Mutations in an antibody Fv designed against human CPXM1

The target was human probable carboxypeptidase X1 (CPXM1).

Target sequence: TGCPPLGLESLRVSDSRLEASSSQSFGLGPHRGRLNIQSGLEDGDLYDGAWCAEEQDADPWFQVDAGHPTRFSGVITQGRNSVWRYDWVTSYKVQFSNDSRTWWGSRNHSSGMDAVFPANSDPETPVLNLLPEPQVARFIRLLPQTWLQGGAPCLRAEILAC

Starting Fv, numbered sequentially along each chain: VH: EVQLVESGGGLVQPGGSLRLSCAASGFTFSRYNMNWVRQAPGKGLEWVSYISSQKAYTVYADSVKGRFTISRDNAKNSLSLQMNSLRDEDTAVYYCARWSYHDYRFDYWGQGTTVTVSS VL: DIQMTQSPSSVSASVGDRVTITCRASQDIDNYLAWYQQKPGKAPKFLIYGASSLQSGVPSRFSGSGSGTDFTLTISSLQPEDFATYYCQQANDFPRTFGGGTKVEIK

A model of the two together, with the target as the first chain:
């Protein structure tokens, strides 16, 4: 399964193409949700090591605009890389859109319900999830469902596309 | 103060092998993504390879793919480049370079180690 | 791969001259461009990030501009210590690629 990365880690997907439902701070914004990004050395600086939604965000999501119709095939996630605090998403759903207004989900063929992907259990180990079926769309969202107890939904990601 | 010190360069025949090392100090090495960049005599800079902070992801320039292997030992603060099947065009000064996610550039470079591939 | 075309390849200039170096990317790289200075026998030294932001400690006579595909490094009043080779580098994708360099010489 050799689909190449879309380019969150590489910066082929620029910061302006990343958006989120909320962020705890600028330093935990969507531009920090890139696979293998590193936090700065001080708590509260502008360079934390993940995207983190606000704790009170009831419907968190992280969105990538590929800029054109793209065949999405997989998602890689990591937790928060931080000197100060560790957080990670433990499961998520995936949605797609062509216009960022109308969304459809990745489905579990067995149940006919939205697929729920197992995610991370530590801050650094990447976890790959292949989509049950590749989807052609411009936008992809990751929607955290569960995360570290007592923590916040935080992630870094890469998207695979063929 | 950040320091990167390369070693292991030398003279080698075509088809030979060489292993370069880069000793890092003055920063938390295990938190940084690292790179090798080379410069042939009288020529410009060419990026060679990248390795993520926890070793999960590596990327190579097409010119070295399949022949070079980047690795790191975070316990020893060491970056390595194993170079096999060396060719004349691999002759260069090889730099160890730290990638900065703050500003998306190579913020610290070593002084380089010279590799000469010659019959 | 994103090709970076840098010009001129060399420039002969006197102390006090204004020197302009250009760098063109083969595709839109937003502002993900850095400039480096390299003196003979030394490793490159970082000057500018984000196309236009000066690194701390870099003299104000250095400036960068541009976005998209066309970028410029300007030295407003050349000093003796500025004689070096300058490289642009795109950070928008792997492989990271550099311009071919511009050698700034006294004469």
């Amino acid at each position: 399964t050799g689909c190449p990365p879309l380019g969150l880690e590489s910066l082929r997907v620029s910061d302006s193409r990343l958006e989120a439902s909320s962020s705890q701070s600028f330093g935990l914004g969507p531009h920090r949700g890139r696979l293998n990004i590193q936090s700065g050395l001080e708590d509260g600086d502008l360079y934390d090591g993940a995207w983190c939604a606000e704790e009170q965000d009831a419907d968190p999501w992280f969105q990538v605009d590929a800029g054109h119709p793209t065949r999405f095939s997989g998602v890689i996630t990591q937790g928060r890389n931080s000197v100060w605090r560790y957080d990670w998403v433990t499961s998520y759903k995936v949605q797609f859109s062509n216009d960022s207004r109308t969304w459809w989900g990745s489905r579990n063929h067995s149940s006919g319900m939205d697929a729920v992907f197992p995610a991370n259990s530590d801050p650094e180990t990447p976890v790959l999830n292949l989509l049950p079926e590749p989807q052609v769309a411009r936008f992809i969202r990751l929607l955290p469902q569960t995360w570290l107890q007592g923590g916040a939904p935080c992630l870094r990601a890469e998207i695979l596309a063929c | 103060e950040v320091q990167l010190v390369e070693s292991g360069g030398g003279l080698v025949q075509p088809g030979g092998s060489l292993r370069l090392s880069c000793a890092a100090s003055g920063f938390t090495f295990s938190r940084y993504n690292m790179n090798w960049v080379r410069q042939a005599p009288g020529k410009g800079l060419e990026w060679v390879s990248y390795i993520s902070s926890q070793k999960a992801y590596t990327v190579y320039a097409d010119s070295v793919k399949g022949r070079f292997t980047i690795s790191r030992d975070n316990a020893k603060n060491s970056l390595s480049l194993q170079m096999n099947s060396l060719r004349d065009e691999d002759t260069a000064v090889y730099y160890c370079a730290r990638w900065s996610y703050h500003d998306y550039r190579f913020d610290y470079w070593g002084q380089g180690t010279t590799v000469t591939v010659s019959s | 791969d994103i090709q970076m075309t840098q010009s001129p390849s060399s420039v002969s200039a006197s102390v006090g001259d204004r020197v302009t170096i250009t760098c063109r990317a083969s595709q839109d790289i937003d502002n993900y461009l850095a400039w480096y200075q390299q003196k003979p026998g030394k490793a490159p030294k970082f000057l500018i990030y984000g196309a236009s932001s000066l690194q701390s400690g870099v003299p104000s006579r250095f400036s960068g501009s541009g976005s998209g595909t066309d970028f410029t490094l300007t030295i407003s009043s050349l000093q003796p210590e500025d004689f070096a080779t300058y490289y642009c580098q795109q950070a928008n994708d792997f492989p990271r690629t550099f311009g071919g360099g511009t050698k700034v010489e006294i004469k």

All structures and binding effects described here came from a prediction model, not from experiments.

The first variant put aspartate in place of VH Ser52 and was predicted to be harmful. This small CDR-H2 serine had rested against target Asn36, and with aspartate the model could not place the Fv reliably. A charged group may have been hard to accommodate there. The starting design remained the baseline.

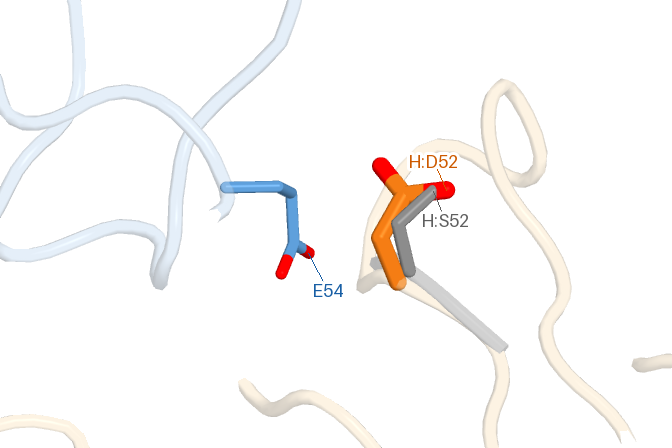
Aspartate (orange) in place of VH Ser52 (gray), with target Glu54 (blue) and the old binder overlaid on the new pose. Here and below, any dashes link polar atoms that lie close in one sampled model; the text counts only contacts that most of the models share.

Tyrosine in place of VH Ala56, together with arginine in place of VH His102, was predicted to stabilize the complex greatly. Arginine lay against target Tyr47 as histidine had, and its positive charge may have suited nearby target Glu42 and Asp45. Ala56 had touched target Pro126, whereas the new tyrosine found no consistent partner. Meanwhile VH Tyr57 moved from target Glu9 to Leu35 and Pro126, and VH Tyr101 lost contact with target Gln38. Neither mutation could be credited alone, and both entered the baseline.

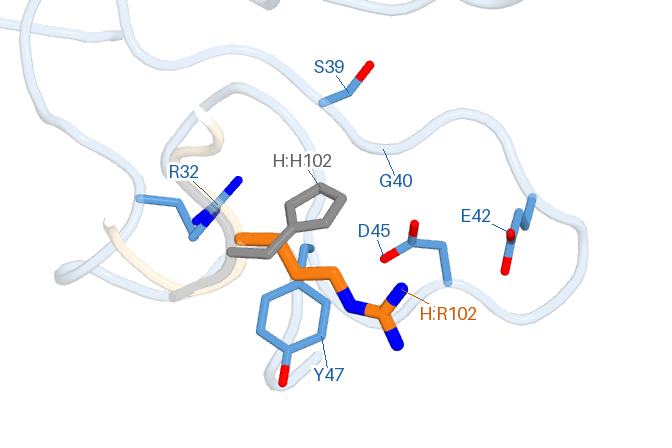
Arginine in place of VH His102, with target Arg32, Ser39, Gly40, Glu42, Asp45 and Tyr47.

Histidines in place of VH Asn33 and VH Arg102 made the Fv far less likely to bind, by the model. Asn33 had hydrogen-bonded to the backbone of target Asn36, and Arg102 had leaned on target Tyr47. No dependable binding arrangement emerged. A ring at 33 may have fitted poorly where a compact amide had been, but either mutation could have been responsible, and neither was kept.

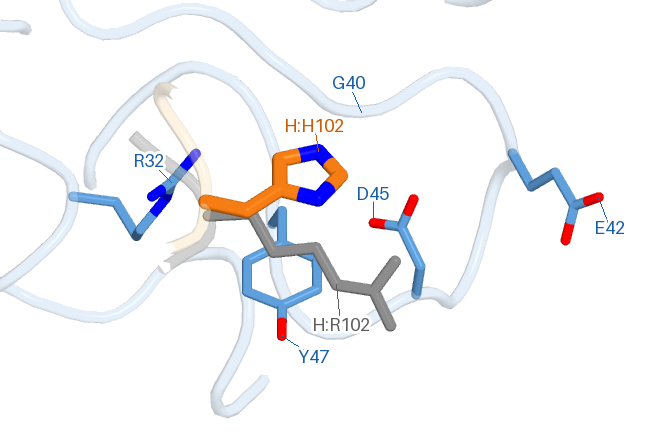
Histidine in place of VH Arg102, with target Arg32, Gly40, Glu42, Asp45 and Tyr47.

Another pair, histidines in place of VH Arg102 and VL Tyr32, was predicted to be very harmful. The tyrosine had packed against target Ser14 and hydrogen-bonded to the backbone of target Asp15, a distance the shorter histidine might not span. With the arginine against target Tyr47 also gone and the modelled complex uncertain, the cause stayed unresolved. The baseline was unchanged.

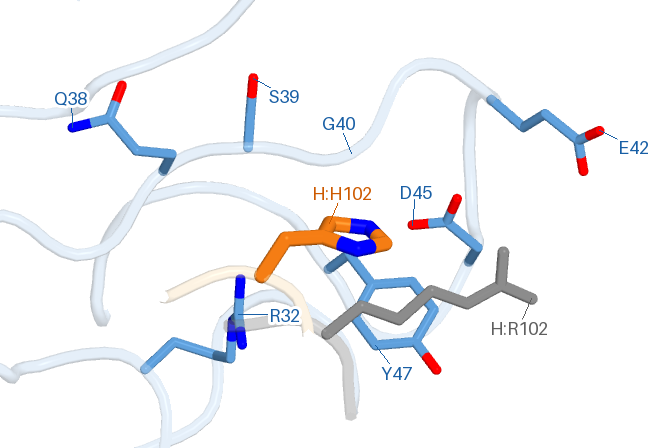
Histidine in place of VH Arg102, with target Arg32, Gln38, Ser39, Gly40, Glu42, Asp45 and Tyr47.

Putting histidines in place of VH Arg31 and VH Arg102 was predicted to destabilize the complex severely. Arg31 had formed hydrogen bonds to target Asn81 and the backbone of Ser82 while touching Val83. Histidine has less reach and is usually neutral, which could have mattered at either position. The model settled on no convincing placement, and the pair was dropped.

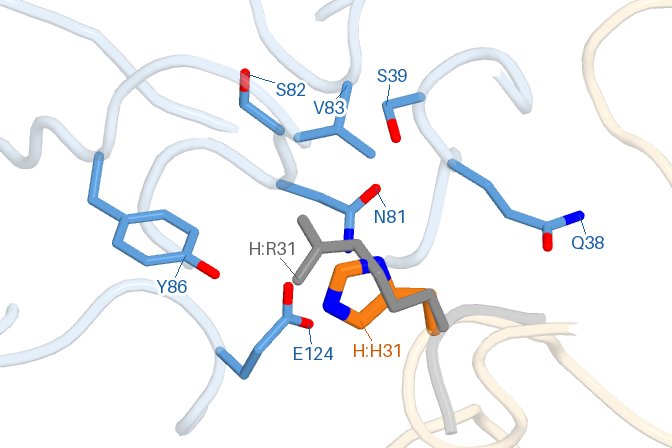
Histidine in place of VH Arg31, with target Gln38, Ser39, Asn81, Ser82, Val83, Tyr86 and Glu124.

Serine in place of VH Gln54 was predicted to be harmless, with no real gain. Glutamine had rested on target Glu124, while serine only grazed target Asn36. VH Arg31 picked up a hydrogen bond to the backbone of target Ser39, so the lost packing may have been minor or offset. The baseline kept glutamine.

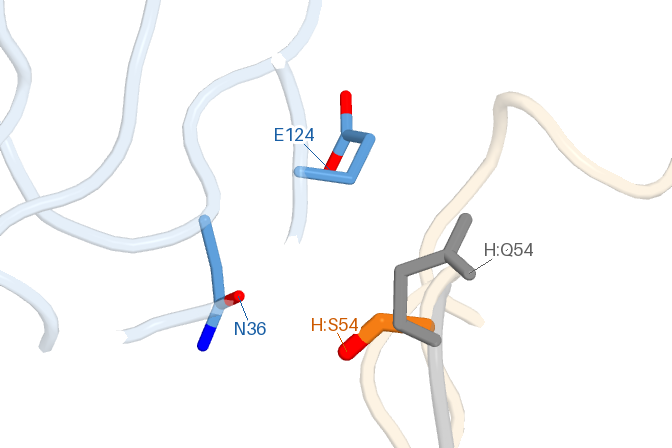
Serine in place of VH Gln54, with target Asn36 and Glu124.

With histidine in place of VH Arg102 and asparagine in place of VH Tyr104, the model judged binding much less likely. Tyr104 had packed against target Leu11 and hydrogen-bonded to target Asp15, and asparagine was probably too small to do both. No trustworthy complex was predicted, and the baseline stood. This variant shared His102 with the three double-histidine variants, so losing the arginine may have contributed to all four results.

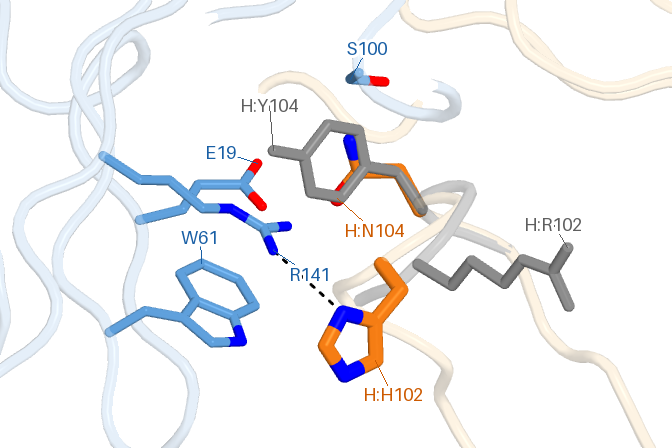
Histidine in place of VH Arg102 and asparagine in place of VH Tyr104, with target Glu19, Trp61, Ser100 and Arg141 and the old binder overlaid on the new pose.

Asparagine in place of VH Gln54 was predicted to be helpful. It preserved the packing against target Glu124 and added hydrogen bonds to both that residue and target Asn36. Being one methylene shorter apparently put the amide where it could meet both partners. Elsewhere, VH Tyr104 gained packing against target Asp15, and VH Tyr57 returned to target Glu9 from Leu35 and Pro126. This variant became the baseline.

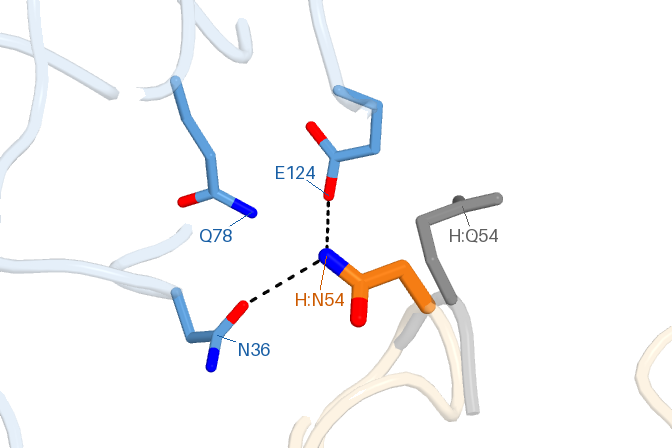
Asparagine in place of VH Gln54, with target Asn36, Gln78 and Glu124.

Aspartate in place of VH Val59 was predicted to destabilize the complex. Neither residue touched the target consistently, so direct contacts did not explain the result. Although CDR-H2 gained some contacts, VH Asn33 and Ser52 lost theirs with target Asn36, and VH Tyr50 stopped packing against target Glu9. Repulsion between the new carboxylate and that glutamate was one possible cause. Valine stayed.

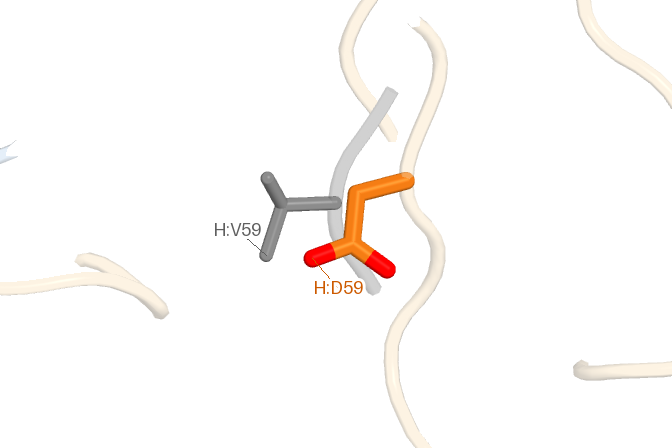
Aspartate in place of VH Val59, with no target residue near enough to draw.

Tyrosine in place of VH Val59 made binding more likely, by the model. Where valine had no steady partner, tyrosine hydrogen-bonded to target Glu9, presumably because its long ring carried a hydroxyl donor out to the carboxylate. VH Tyr57 shifted from that glutamate back to target Leu35 and Pro126, and VH Tyr56 met target Thr125, though VH Tyr101 lost contact with target Leu11. The mutation joined the baseline.

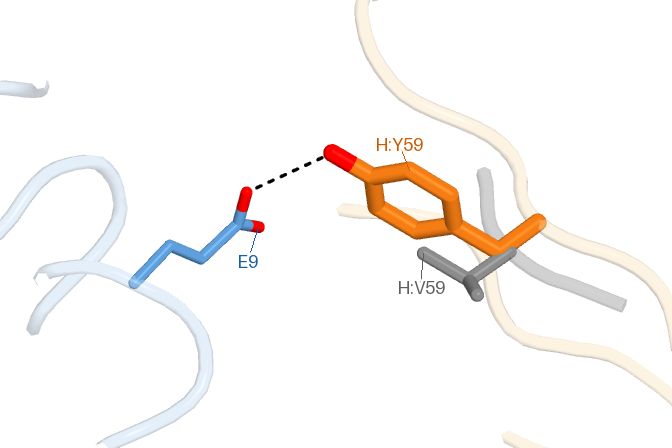
Tyrosine in place of VH Val59, with target Glu9.

Leucine in place of VH Tyr57, combined with isoleucine in place of VH Tyr104, was predicted to do great harm. Tyr57 had covered target Leu35 and Pro126, while Tyr104 had engaged target Leu11 and Asp15. Both replacements were hydrophobic but lacked a flat ring, and isoleucine could not supply the hydrogen bond to Asp15. The predicted placement was too uncertain to show which loss mattered more, and both tyrosines were retained.

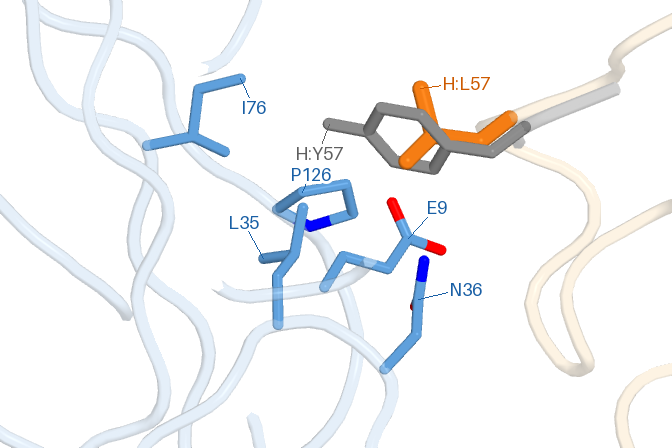
Leucine in place of VH Tyr57, with target Glu9, Leu35, Asn36, Ile76 and Pro126.

Phenylalanine in place of VH Arg31 was probably harmful, according to the model. Its backbone still bonded to target Gln38, and its ring touched target Val83 and Leu41, but arginine's hydrogen bonds to target Ser39 and the Asn81 backbone disappeared. VH Tyr32 gained contact with target Gln38 as VH Tyr56 left target Thr125. The added packing may not have repaid the lost polar bonds, and the baseline kept arginine.

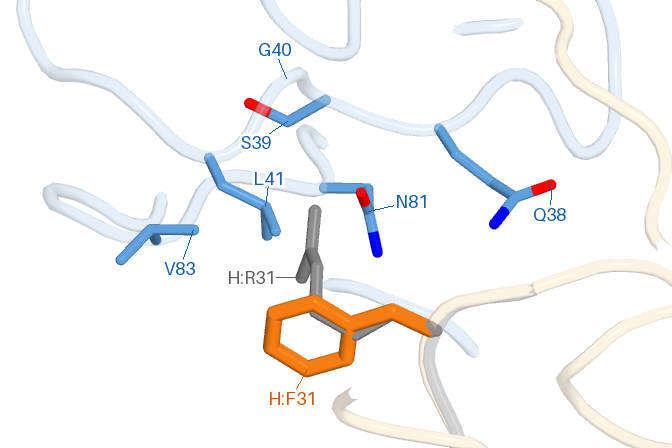
Phenylalanine in place of VH Arg31, with target Gln38, Ser39, Gly40, Leu41, Asn81 and Val83.

Phenylalanine in place of VL Tyr32 was predicted to be strongly destabilizing. This mutation removed only a hydroxyl and left the ring that had lain against target Ser14, yet the model could no longer position the Fv with confidence. That suggested an important role for the hydrogen bond to the backbone of target Asp15. The variant was set aside.

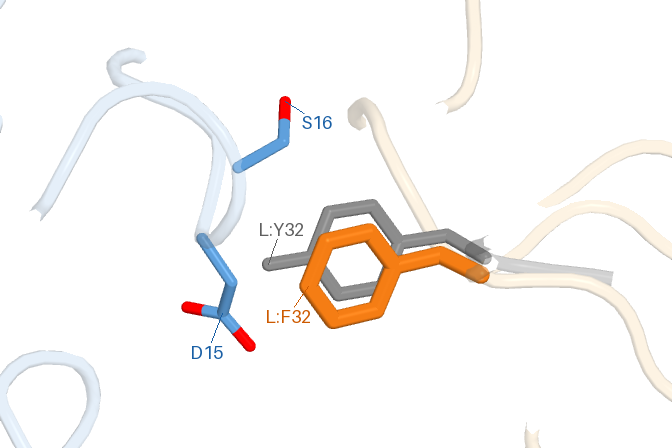
Phenylalanine in place of VL Tyr32, with target Asp15 and Ser16 and the old binder overlaid on the new pose.

Isoleucine in place of VH Arg102, with tryptophan in place of VL Asn92, left the Fv far less likely to bind in the prediction. Isoleucine still touched target Tyr47 but carried no charge. Tryptophan preserved the backbone-to-backbone bond with target Arg12 and packed against Arg12 and Ser14, but lost asparagine's bond to the target Leu11 backbone. VH Arg31 gained contacts, and VH Ser53 bonded to target Gln38 as VH Asn33 let go. The lost charge, the lost amide or the extra bulk could each have contributed, and neither mutation was kept.

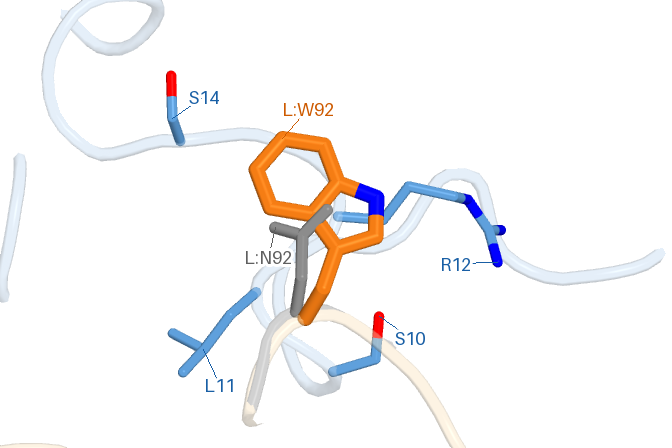
Tryptophan in place of VL Asn92, with target Ser10, Leu11, Arg12 and Ser14.

The best design overall carried VH Asn54, Tyr56, Tyr59 and Arg102, with VL unchanged. Its interface was confidently modelled, and it was predicted to be far more likely to bind than the starting Fv.

Final Fv: VH: EVQLVESGGGLVQPGGSLRLSCAASGFTFSRYNMNWVRQAPGKGLEWVSYISSNKYYTYYADSVKGRFTISRDNAKNSLSLQMNSLRDEDTAVYYCARWSYRDYRFDYWGQGTTVTVSS VL: DIQMTQSPSSVSASVGDRVTITCRASQDIDNYLAWYQQKPGKAPKFLIYGASSLQSGVPSRFSGSGSGTDFTLTISSLQPEDFATYYCQQANDFPRTFGGGTKVEIK

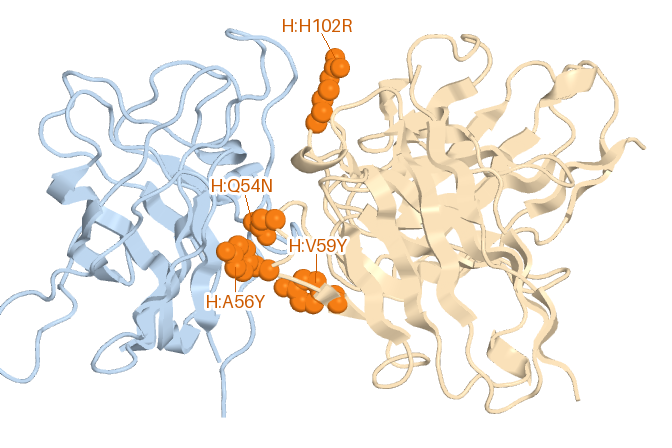
The final complex, with the target pale blue, the binder pale orange and the side chains that differ from the start as orange spheres.

Against this target, the predictions favored well-placed hydrogen bonds supported by aromatic packing. Single mutations gave the clearest evidence: tyrosine at VL 32 for the target Asp15 backbone, tyrosine at VH 59 for target Glu9, asparagine at VH 54 for target Asn36 and Glu124, and, less certainly, arginine at VH 31 for target Ser39 and Asn81. Paired mutations suggested arginine at VH 102 beside target Tyr47, tyrosines at VH 56 and 57 around target Pro126, tyrosine at VH 104 against target Leu11 and Asp15, and asparagines at VH 33 and VL 92 to meet the target backbone. The predictions argued against aspartate at VH 52 or 59, and against trading the interface's hydroxyls, amides and arginines for mainly hydrophobic side chains.